Researcher: The target is sporulation initiation phosphotransferase B from Planococcaceae: MDKPMTVAQSLRHARHDFLNDLQLIKMNLDLGRLQEAQVLIRSYAEASMHASRLADIGLPLTEEWLLTVNWRFPGFNFQVECQAVTAPTHLDGEFQRFLEDFVELAKQQLSPYQVFDCKILLKSDKAFFEIMISCSENWPDLKLVETDGFTVRKECSEDNTMIVVRARMEG

The starting binder is this nanobody: QLQLVESGGGLVQAGGSLRLSCTASGSIGFSGWFRQGPGKEREFVAYINASGSRRYYADSVKGRFTISRDNAKNTLYLQMNSLKSEDTAVYYCAANDEDDDDDVVWGKGTRVTVSS

Predicted complex (target, then binder):
């Protein structure tokens, strides 16, 4: 998919998702499943909190990519957690390009009816910023390209691939 | 009126896999899988929203079950791996009409039995 989503398309997706999530909560309440409804509400609140943190680290291209990826690539189920408080903002375009290239390569491994469940965790400390991608698939042949701004490590097991993008904080 | 038909249930050995399908007579909005075990109340299993951008799973099936949808075929799937005896249940799909959010429609169910 080469066309980016328009603002209108993104807003329609977000509104539709919100309404559908409310219906799931109502459905569990109608079945008397109060604990399950409460878990769903907490999950949505946590996802919103991570989206807010993501907006604050100064990576607008990466943020937009992370917020829209699940609409653009329905064979993936990305869950994004932001624990980072700062980021090397000059690398924003490189991070976004890396993420796009990763998904474009990984989607070639999809079989029908398969969904890749992936978690993306952003972390920072005084010296480093990391994007950690863990997927419930084994991709030993996935070839990822480093750039001058960051390193990439890939570790595979029988049913998991972990990718760590690490960059220095630079003022 | 939206109609849902489940298929793919059967007898499987513990540790095995099954894939359930739910075919709708028209376009579906949100959709999900629920199950009812012997002597138990119907419980949530997995959910996928209309766009496929959000999926939720009950804790008891996380990491083992995957929900997906193919909107061109009006079909919802549940891939069940690493099955356990406690997964024995009648599995129901539920969905609403994409254009009518008032009513949730349920399928008749498909039986899954997991033997030890």
């Amino acid at each position: 998919m080469d066309k980016p989503m328009t603002v209108a398309q993104s807003l329609r997706h977000a509104r539709h998702d919100f309404l559908n999530d409310l219906q799931l909560i109502k459905m569990n309440l109608d079945l008397g499943r109060l604990q399950e409804a409460q878990v769903l509400i907490r999950s949505y609140a946590e996802a919103s909190m991570h989206a807010s943190r993501l907006a604050d680290i100064g990576l607008p291209l990466t943020e937009e990519w992370l917020l829209t990826v699940n609409w653009r690539f329905p064979g993936f189920n990305f869950q994004v957690e932001c624990q980072a408080v700062t980021a090397p903002t000059h690398l924003d375009g490189e991070f976004q390009r890396f993420l796009e290239d990763f998904v474009e390569l990984a989607k070639q491994q999809l079989s029908p009816y398969q969904v890749f469940d992936c978690k993306i965790l952003l972390k920072s400390d005084k010296a480093f910023f990391e994007i950690m991608i863990s997927c419930s698939e084994n991709w030993p042949d996935l070839k990822l390209v480093e750039t001058d701004g960051f390193t990439v490590r890939k570790e595979c097991s029988e049913d998991n691939t972990m990718i760590v993008v690490r960059a220095r904080m630079e003022g | 009126q939206l109609q849902l038909v489940e298929s793919g249930g059967g007898l499987v050995q513990a540790g095995g896999s099954l894939r359930l399908s739910c075919t709708a007579s028209g376009s579906i909005g949100f959709s999900g899988w629920f199950r009812q075990g012997p002597g138990k109340e119907r419980e949530f299993v997995a959910y996928i929203n209309a766009s496929g951008s959000r999926r939720y799973y009950a804790d008891s099936v996380k990491g083992r079950f995957t929900i997906s949808r193919d909107n061109a075929k009006n079909t919802l799937y549940l891939q069940m791996n690493s099955l356990k005896s406690e997964d024995t249940a009648v599995y129901y799909c539920a969905a609403n009409d994409e254009d009518d959010d008032d009513d949730v429609v349920w399928g008749k169910g498909t039986r899954v039995t997991v033997s030890s």

Modeller: All structures and binding outcomes here are predictions, with no measurements behind them.

Researcher: True or false: F30Y, Y47T and R54H, numbered sequentially along the nanobody, would boost its affinity.

Modeller: False; predicted affinity drops sharply. Originally, binder Phe30 and Tyr47 together cover target Asn20, Gln23, Leu24 and Met27, while binder Arg54 forms salt bridges with target Asp17 and Asp21. A mostly neutral histidine probably suits those acids poorly, but the variant has no reliable pose, and no single mutation can be blamed.

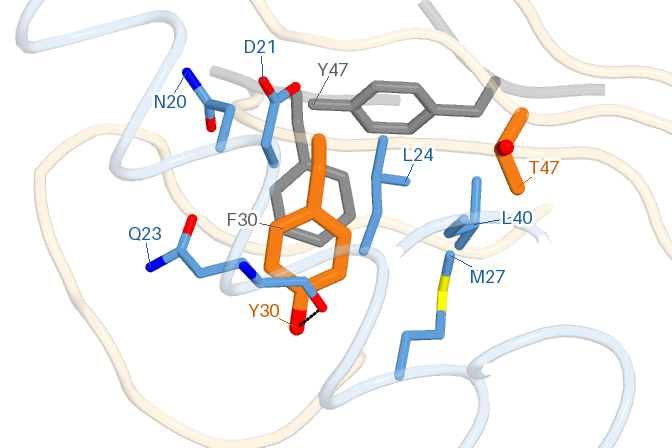
F30Y and Y47T are shown with old side chains gray, new ones orange and target residues, including Asn20, Leu24 and Met27, blue. In every panel, a dashed line is a polar contact in that particular model; the description keeps to bonds found in a majority of the models.

Researcher: Suppose someone swaps in N96S and D101Y. Is that an upgrade?

Modeller: No, a predicted downgrade. In the incumbent, still the starting design, Asn96 and the backbone of Asp101 hydrogen-bond to target Gln23. Serine may be too short to reach it, though the variant's placement is too uncertain to tell.

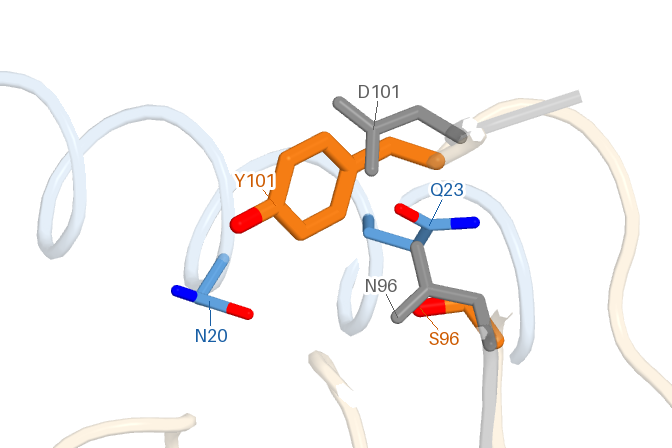
D101Y and N96S appear with target Asn20 and Gln23.

Researcher: Could S53E and A94M give a tighter hold?

Modeller: No, the modelled hold is much looser. Binder Ser53 hydrogen-bonds to target Asp17 and Trp71, while binder Ala94 only grazes target Met27. Glutamate would bring bulk and negative charge near that aspartate, a plausible cost, although no dependable pose emerges.

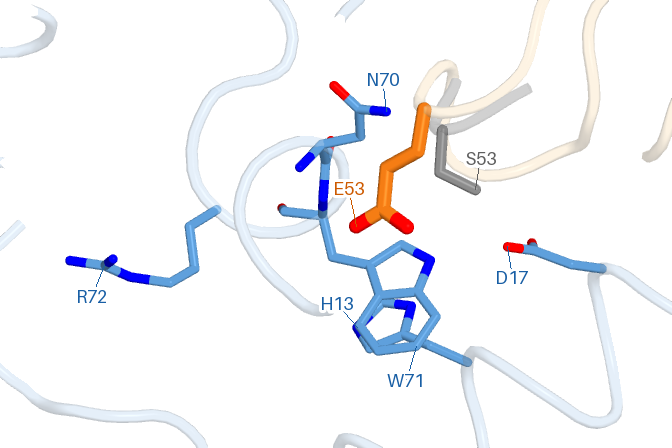
S53E is overlaid on the incumbent's pose beside target Asp17, Asn70 and Trp71.

Researcher: Is the variant with F30Y and Y56H expected to keep, gain or lose binding?

Modeller: It is expected to lose a great deal. Binder Phe30 lies against target Asn20, Gln23 and Met27, and binder Tyr56 against target Leu40. More polar rings may suit the methionine and leucine less well, but the new contacts cannot be assigned.

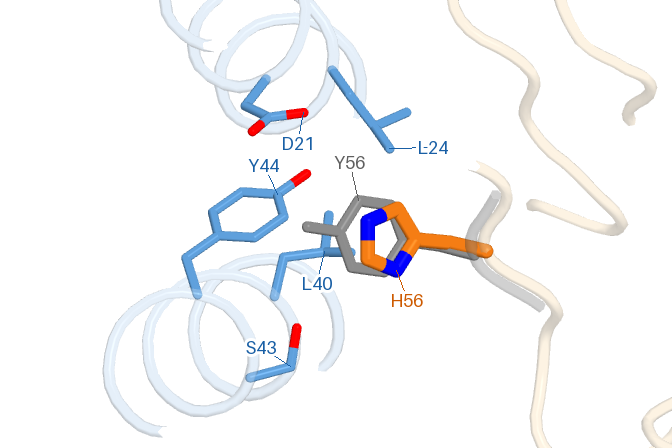
Y56H is shown with target Leu24, Leu40 and Tyr44.

Researcher: Can the variant with R55W and V104Y out-bind the incumbent?

Modeller: No, it is predicted to fall short. Binder Arg55 hydrogen-bonds to the backbone of target Pro74 and Phe76, and binder Val104 rests on target Met27. Tryptophan lacks arginine's flexible reach, and tyrosine may crowd the methionine. Without a trustworthy pose, both explanations remain guesses.

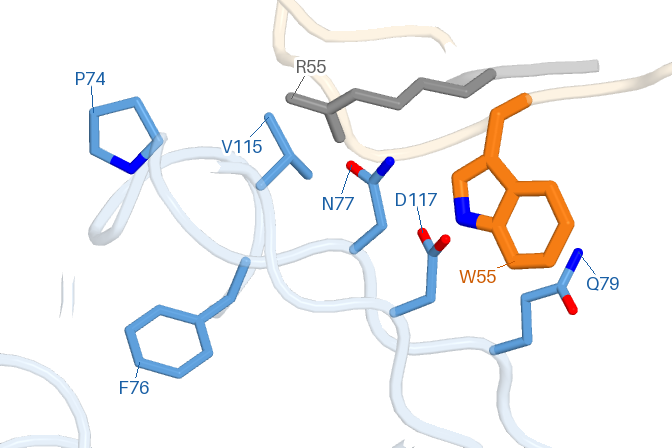
R55W appears with target Pro74, Phe76 and Val115.

Researcher: True or false: A50S, G52Q and D101Y would raise affinity.

Modeller: True, computed affinity rises, and this becomes the incumbent. Binder Ser50 keeps alanine's backbone hydrogen bond to target Asn20 and adds a side-chain bond. Binder Gln52 reaches target Pro74, where glycine has no steady contact. Binder Tyr101 gives up aspartate's contacts with target Gln23 to lie against target Leu19. Binder Tyr47 also gains a hydrogen bond to target Asp21. Any of these could contribute.

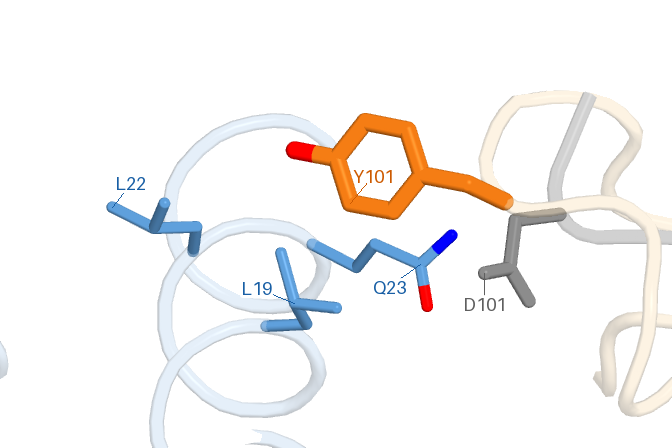
D101Y is shown with target Leu19, Leu22 and Gln23.

Researcher: Suppose Y47N and D102E go in. Does binding improve?

Modeller: Yes, a predicted upgrade, and both carry forward. Binder Asn47 loses tyrosine's bonds to target Asp21, but hydrogen-bonds to target Asn20 and still meets Leu24. Binder position 102 only brushes target Gln23 either way. Elsewhere, binder Phe30 and Arg42 gain packing against target Leu24 and Leu31 respectively, perhaps offsetting binder Ser50's lost bonds to target Asn20.

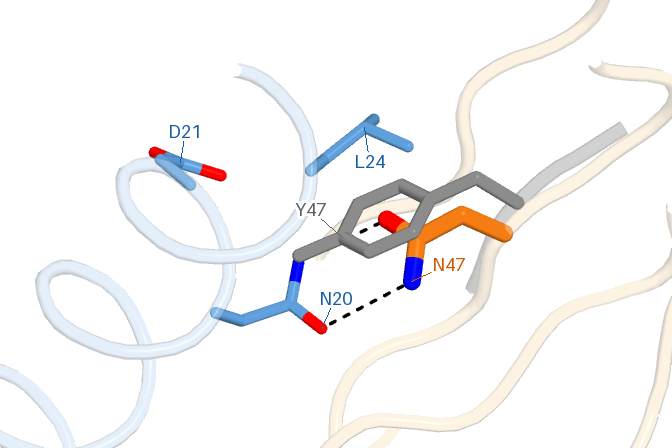
Y47N appears with target Asn20, Asp21 and Leu24.

Researcher: Could F30Y and N96H tighten the hold?

Modeller: No, it is predicted to loosen greatly, with no credible pose. Binder Phe30 fits against target Asn20, Gln23, Leu24 and Met27, whereas binder Asn96 now scarcely reaches target Gln23. Each variant with F30Y fares badly, suggesting little room for a hydroxyl, though that mutation never comes alone.

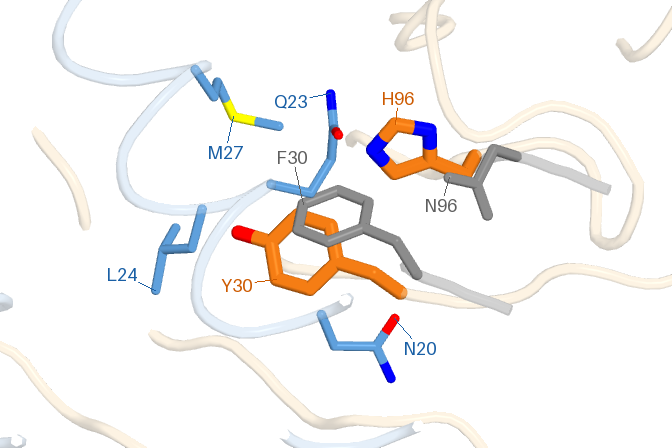
F30Y and N96H are shown with target Asn20, Gln23, Leu24 and Met27.

Researcher: Can the variant with N47Y and N96S out-bind the incumbent?

Modeller: Yes, in the prediction it can, and it takes over. The binder's restored Tyr47 covers target Asn20 and Leu24 and bonds to Asp21 again. Binder Ser50 regains its bonds to target Asn20, and the backbone of binder Asp100 bonds to target Gln23, which binder position 96 still only skims. Improvements accompany both directions of the swap at 47, so neither residue is shown to be superior by itself.

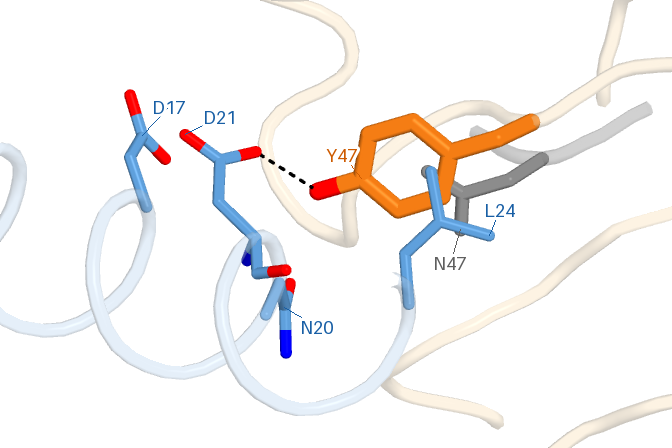
N47Y appears with target Asp17, Asn20, Asp21 and Leu24.

Researcher: Should Q52G with D103N keep, gain or lose binding?

Modeller: A large loss is expected. Binder Gly52 all but loses glutamine's contact with target Pro74, and binder Asn103 loses aspartate's faint touch on target Gln23. Lost packing and a floppier loop at 52 seem the likelier cause, though removing the charge at 103 could matter.

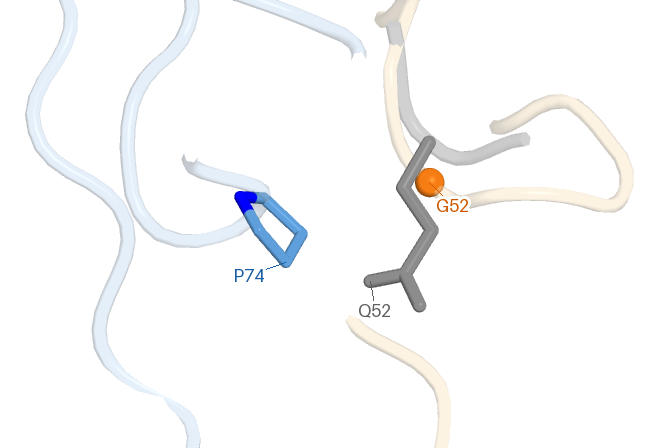
Q52G is shown with target Pro74.

Researcher: True or false: Y47T and S51F would boost affinity.

Modeller: False; modelled affinity falls. Binder Thr47 hardly reaches target Asn20 and Leu24 and lacks tyrosine's bonds to Asp21. Binder Phe51 exchanges serine's hydrogen bond to target Asp17 for packing against target Arg12, His13 and His16. Binder Ser50 and Gln52 lose contacts too, so the new packing apparently cannot repay the losses.

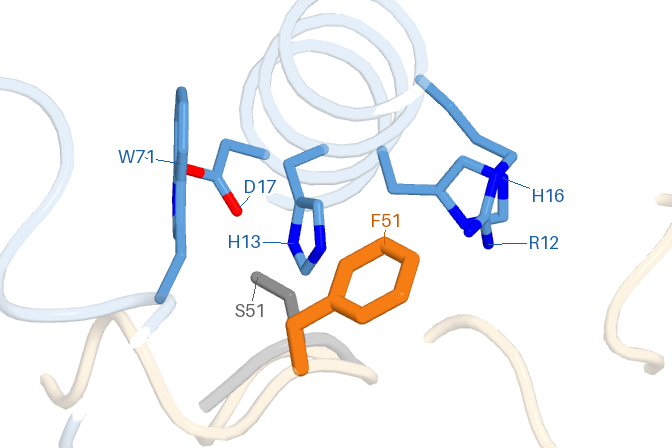
S51F appears with target Arg12, His13, His16 and Asp17.

Researcher: Suppose someone combines I28L, Q52G and D103N. Is that an upgrade?

Modeller: No, a steep predicted downgrade. Binder position 28 has no stable target contact before or after. Binder Gly52 again gives up the packing against target Pro74, and binder Asn103 has no lasting partner. The leucine does not rescue that pair.

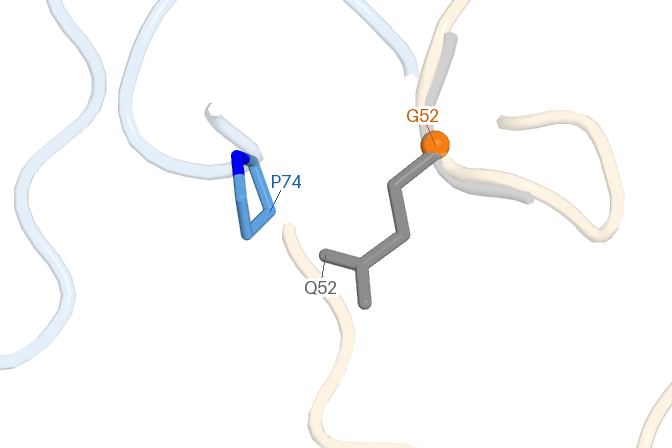
Q52G is drawn beside target Pro74.

Researcher: Could S50Y and S53F give a firmer hold?

Modeller: No, the computed hold is far weaker. Binder Tyr50 reaches target His16 but loses serine's side-chain bond to target Asn20. Binder Phe53 lies against target Asn70 and Asn77, abandoning serine's bonds to Asp17 and Trp71. Binder Arg55 also loses its bond to target Pro74. Small hydroxyl groups seem to fit this polar patch better than large rings.

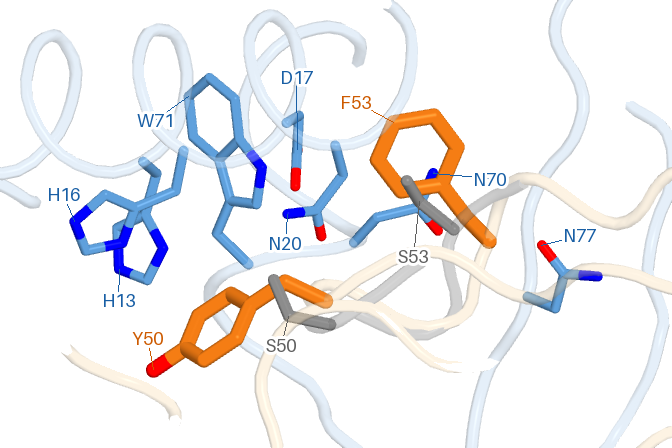
S53F and S50Y appear with target His16, Asp17, Asn20, Trp71 and Asn77, with the old binder overlaid on the new pose.

Researcher: Is the variant with S51Y, A94K and Y101M likely to keep, gain or lose binding?

Modeller: It is predicted to lose binding. Binder Tyr51 spreads over target His13, His16, Asp17 and Trp71, bonding to Asp17 through its backbone in place of serine's hydroxyl. Binder Met101 keeps tyrosine's contact with target Leu19 but not His16, and binder Lys94, like alanine, just grazes target Met27. Binder Phe30, Phe34 and Arg42 lose packing on the target's Met27 and Leu31 patch, which may outweigh the gains.

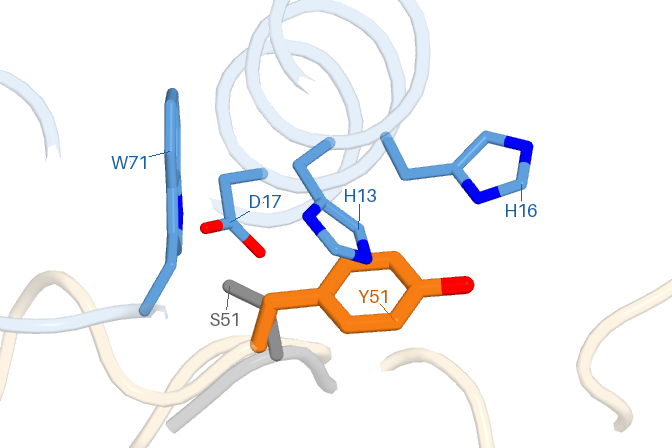
S51Y is shown with target His13, His16, Asp17 and Trp71.

Researcher: Can the variant with Y47N, S53D and Y101P out-bind the incumbent?

Modeller: No, it is predicted to fall far short. Binder Asp53 still bonds to target Trp71, but puts negative charge beside target Asp17, serine's former partner. Binder Pro101 loses tyrosine's packing against target His16, Leu19 and Gln23, and binder Asn47 drops the bonds to target Asp21. Y47N also occurs in an improved variant, so repulsion and the proline are the stronger suspects.

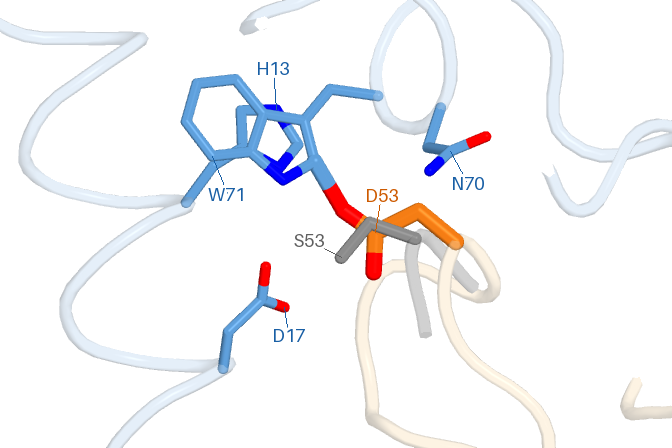
S53D appears with target His13, Asp17, Asn70 and Trp71.

Researcher: True or false: G29L and Y47R would increase affinity.

Modeller: False; predicted affinity plunges, and the variant cannot be placed reliably. Binder Gly29 sits at the edge of target Asn20, where leucine might not fit. Arginine at binder position 47 could in principle pair with target Asp21, but may be a poor substitute for a ring over target Leu24.

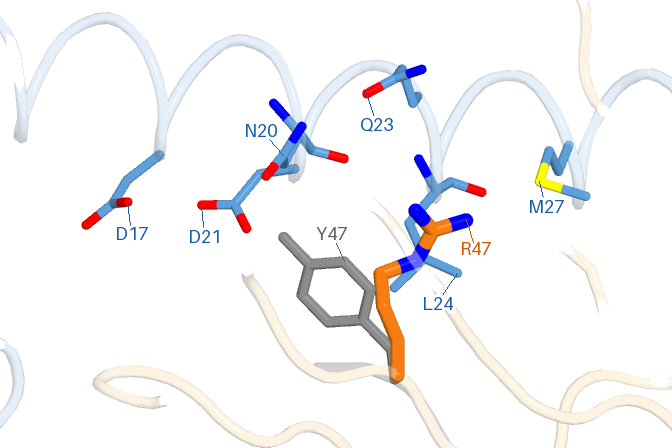
Y47R is overlaid on the incumbent's pose beside target Asn20, Asp21 and Leu24.

Researcher: Suppose F30H and Y101A are swapped in. Would that help binding?

Modeller: No, it is a modelled downgrade. Binder His30 meets target Asn20 and Gln23 but loses phenylalanine's hydrophobic partners, Leu24 and Met27. Binder Ala101 is too short to replace tyrosine against target His16 and Leu19. Both probably leave nonpolar surface uncovered.

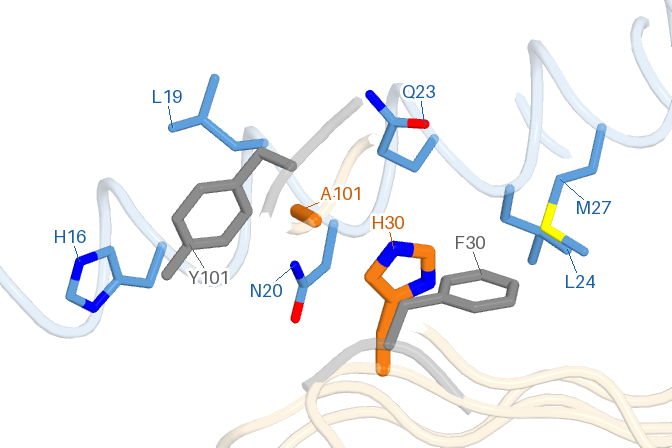
F30H and Y101A are shown with target His16, Leu19, Gln23, Leu24 and Met27.

Researcher: Which design is best overall?

Modeller: The one carrying A50S, G52Q, N96S, D101Y and D102E, with Tyr47 restored. It is predicted to bind far better than the start, with moderate confidence in its interface. Its sequence is: QLQLVESGGGLVQAGGSLRLSCTASGSIGFSGWFRQGPGKEREFVAYINSSQSRRYYADSVKGRFTISRDNAKNTLYLQMNSLKSEDTAVYYCAASDEDDYEDVVWGKGTRVTVSS

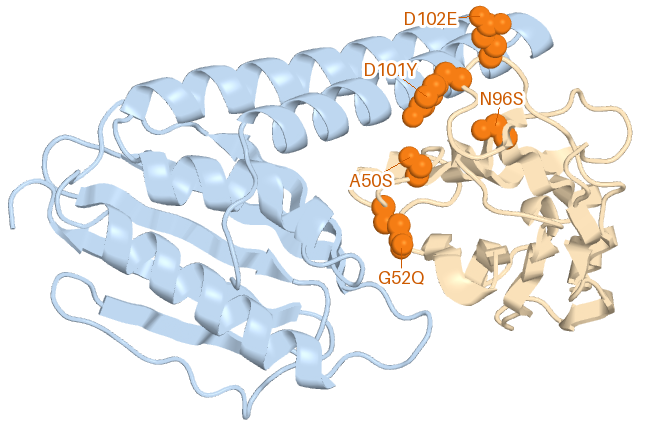
The whole final complex has the target in pale blue, the binder in pale orange and side chains that differ from the start as orange spheres.

Researcher: What does this target want from a binder?

Modeller: The predictions favor nonpolar cover for the target's helical Leu24, Met27 and Leu31, supplied by binder Phe30, Phe34, Phe44, Val104 and Trp106, with binder Tyr101 over target His16 and Leu19. Binder position 47 does well with tyrosine or asparagine, each able to touch target Leu24 while hydrogen-bonding nearby.

Around target Asp17, Asn20 and Trp71, they favor small polar residues: binder Asn49, Ser50, Ser51 and Ser53. Longer side chains flank these, with binder Gln52 and Arg55 reaching target Pro74 and binder Arg54 pairing with target Asp21.

In the binder, they disfavor acids at 53, aromatic rings replacing those serines, more polar rings at 30, threonine or arginine at 47, and Q52G together with D103N. Since every variant combines mutations, each preference for a single position remains an inference.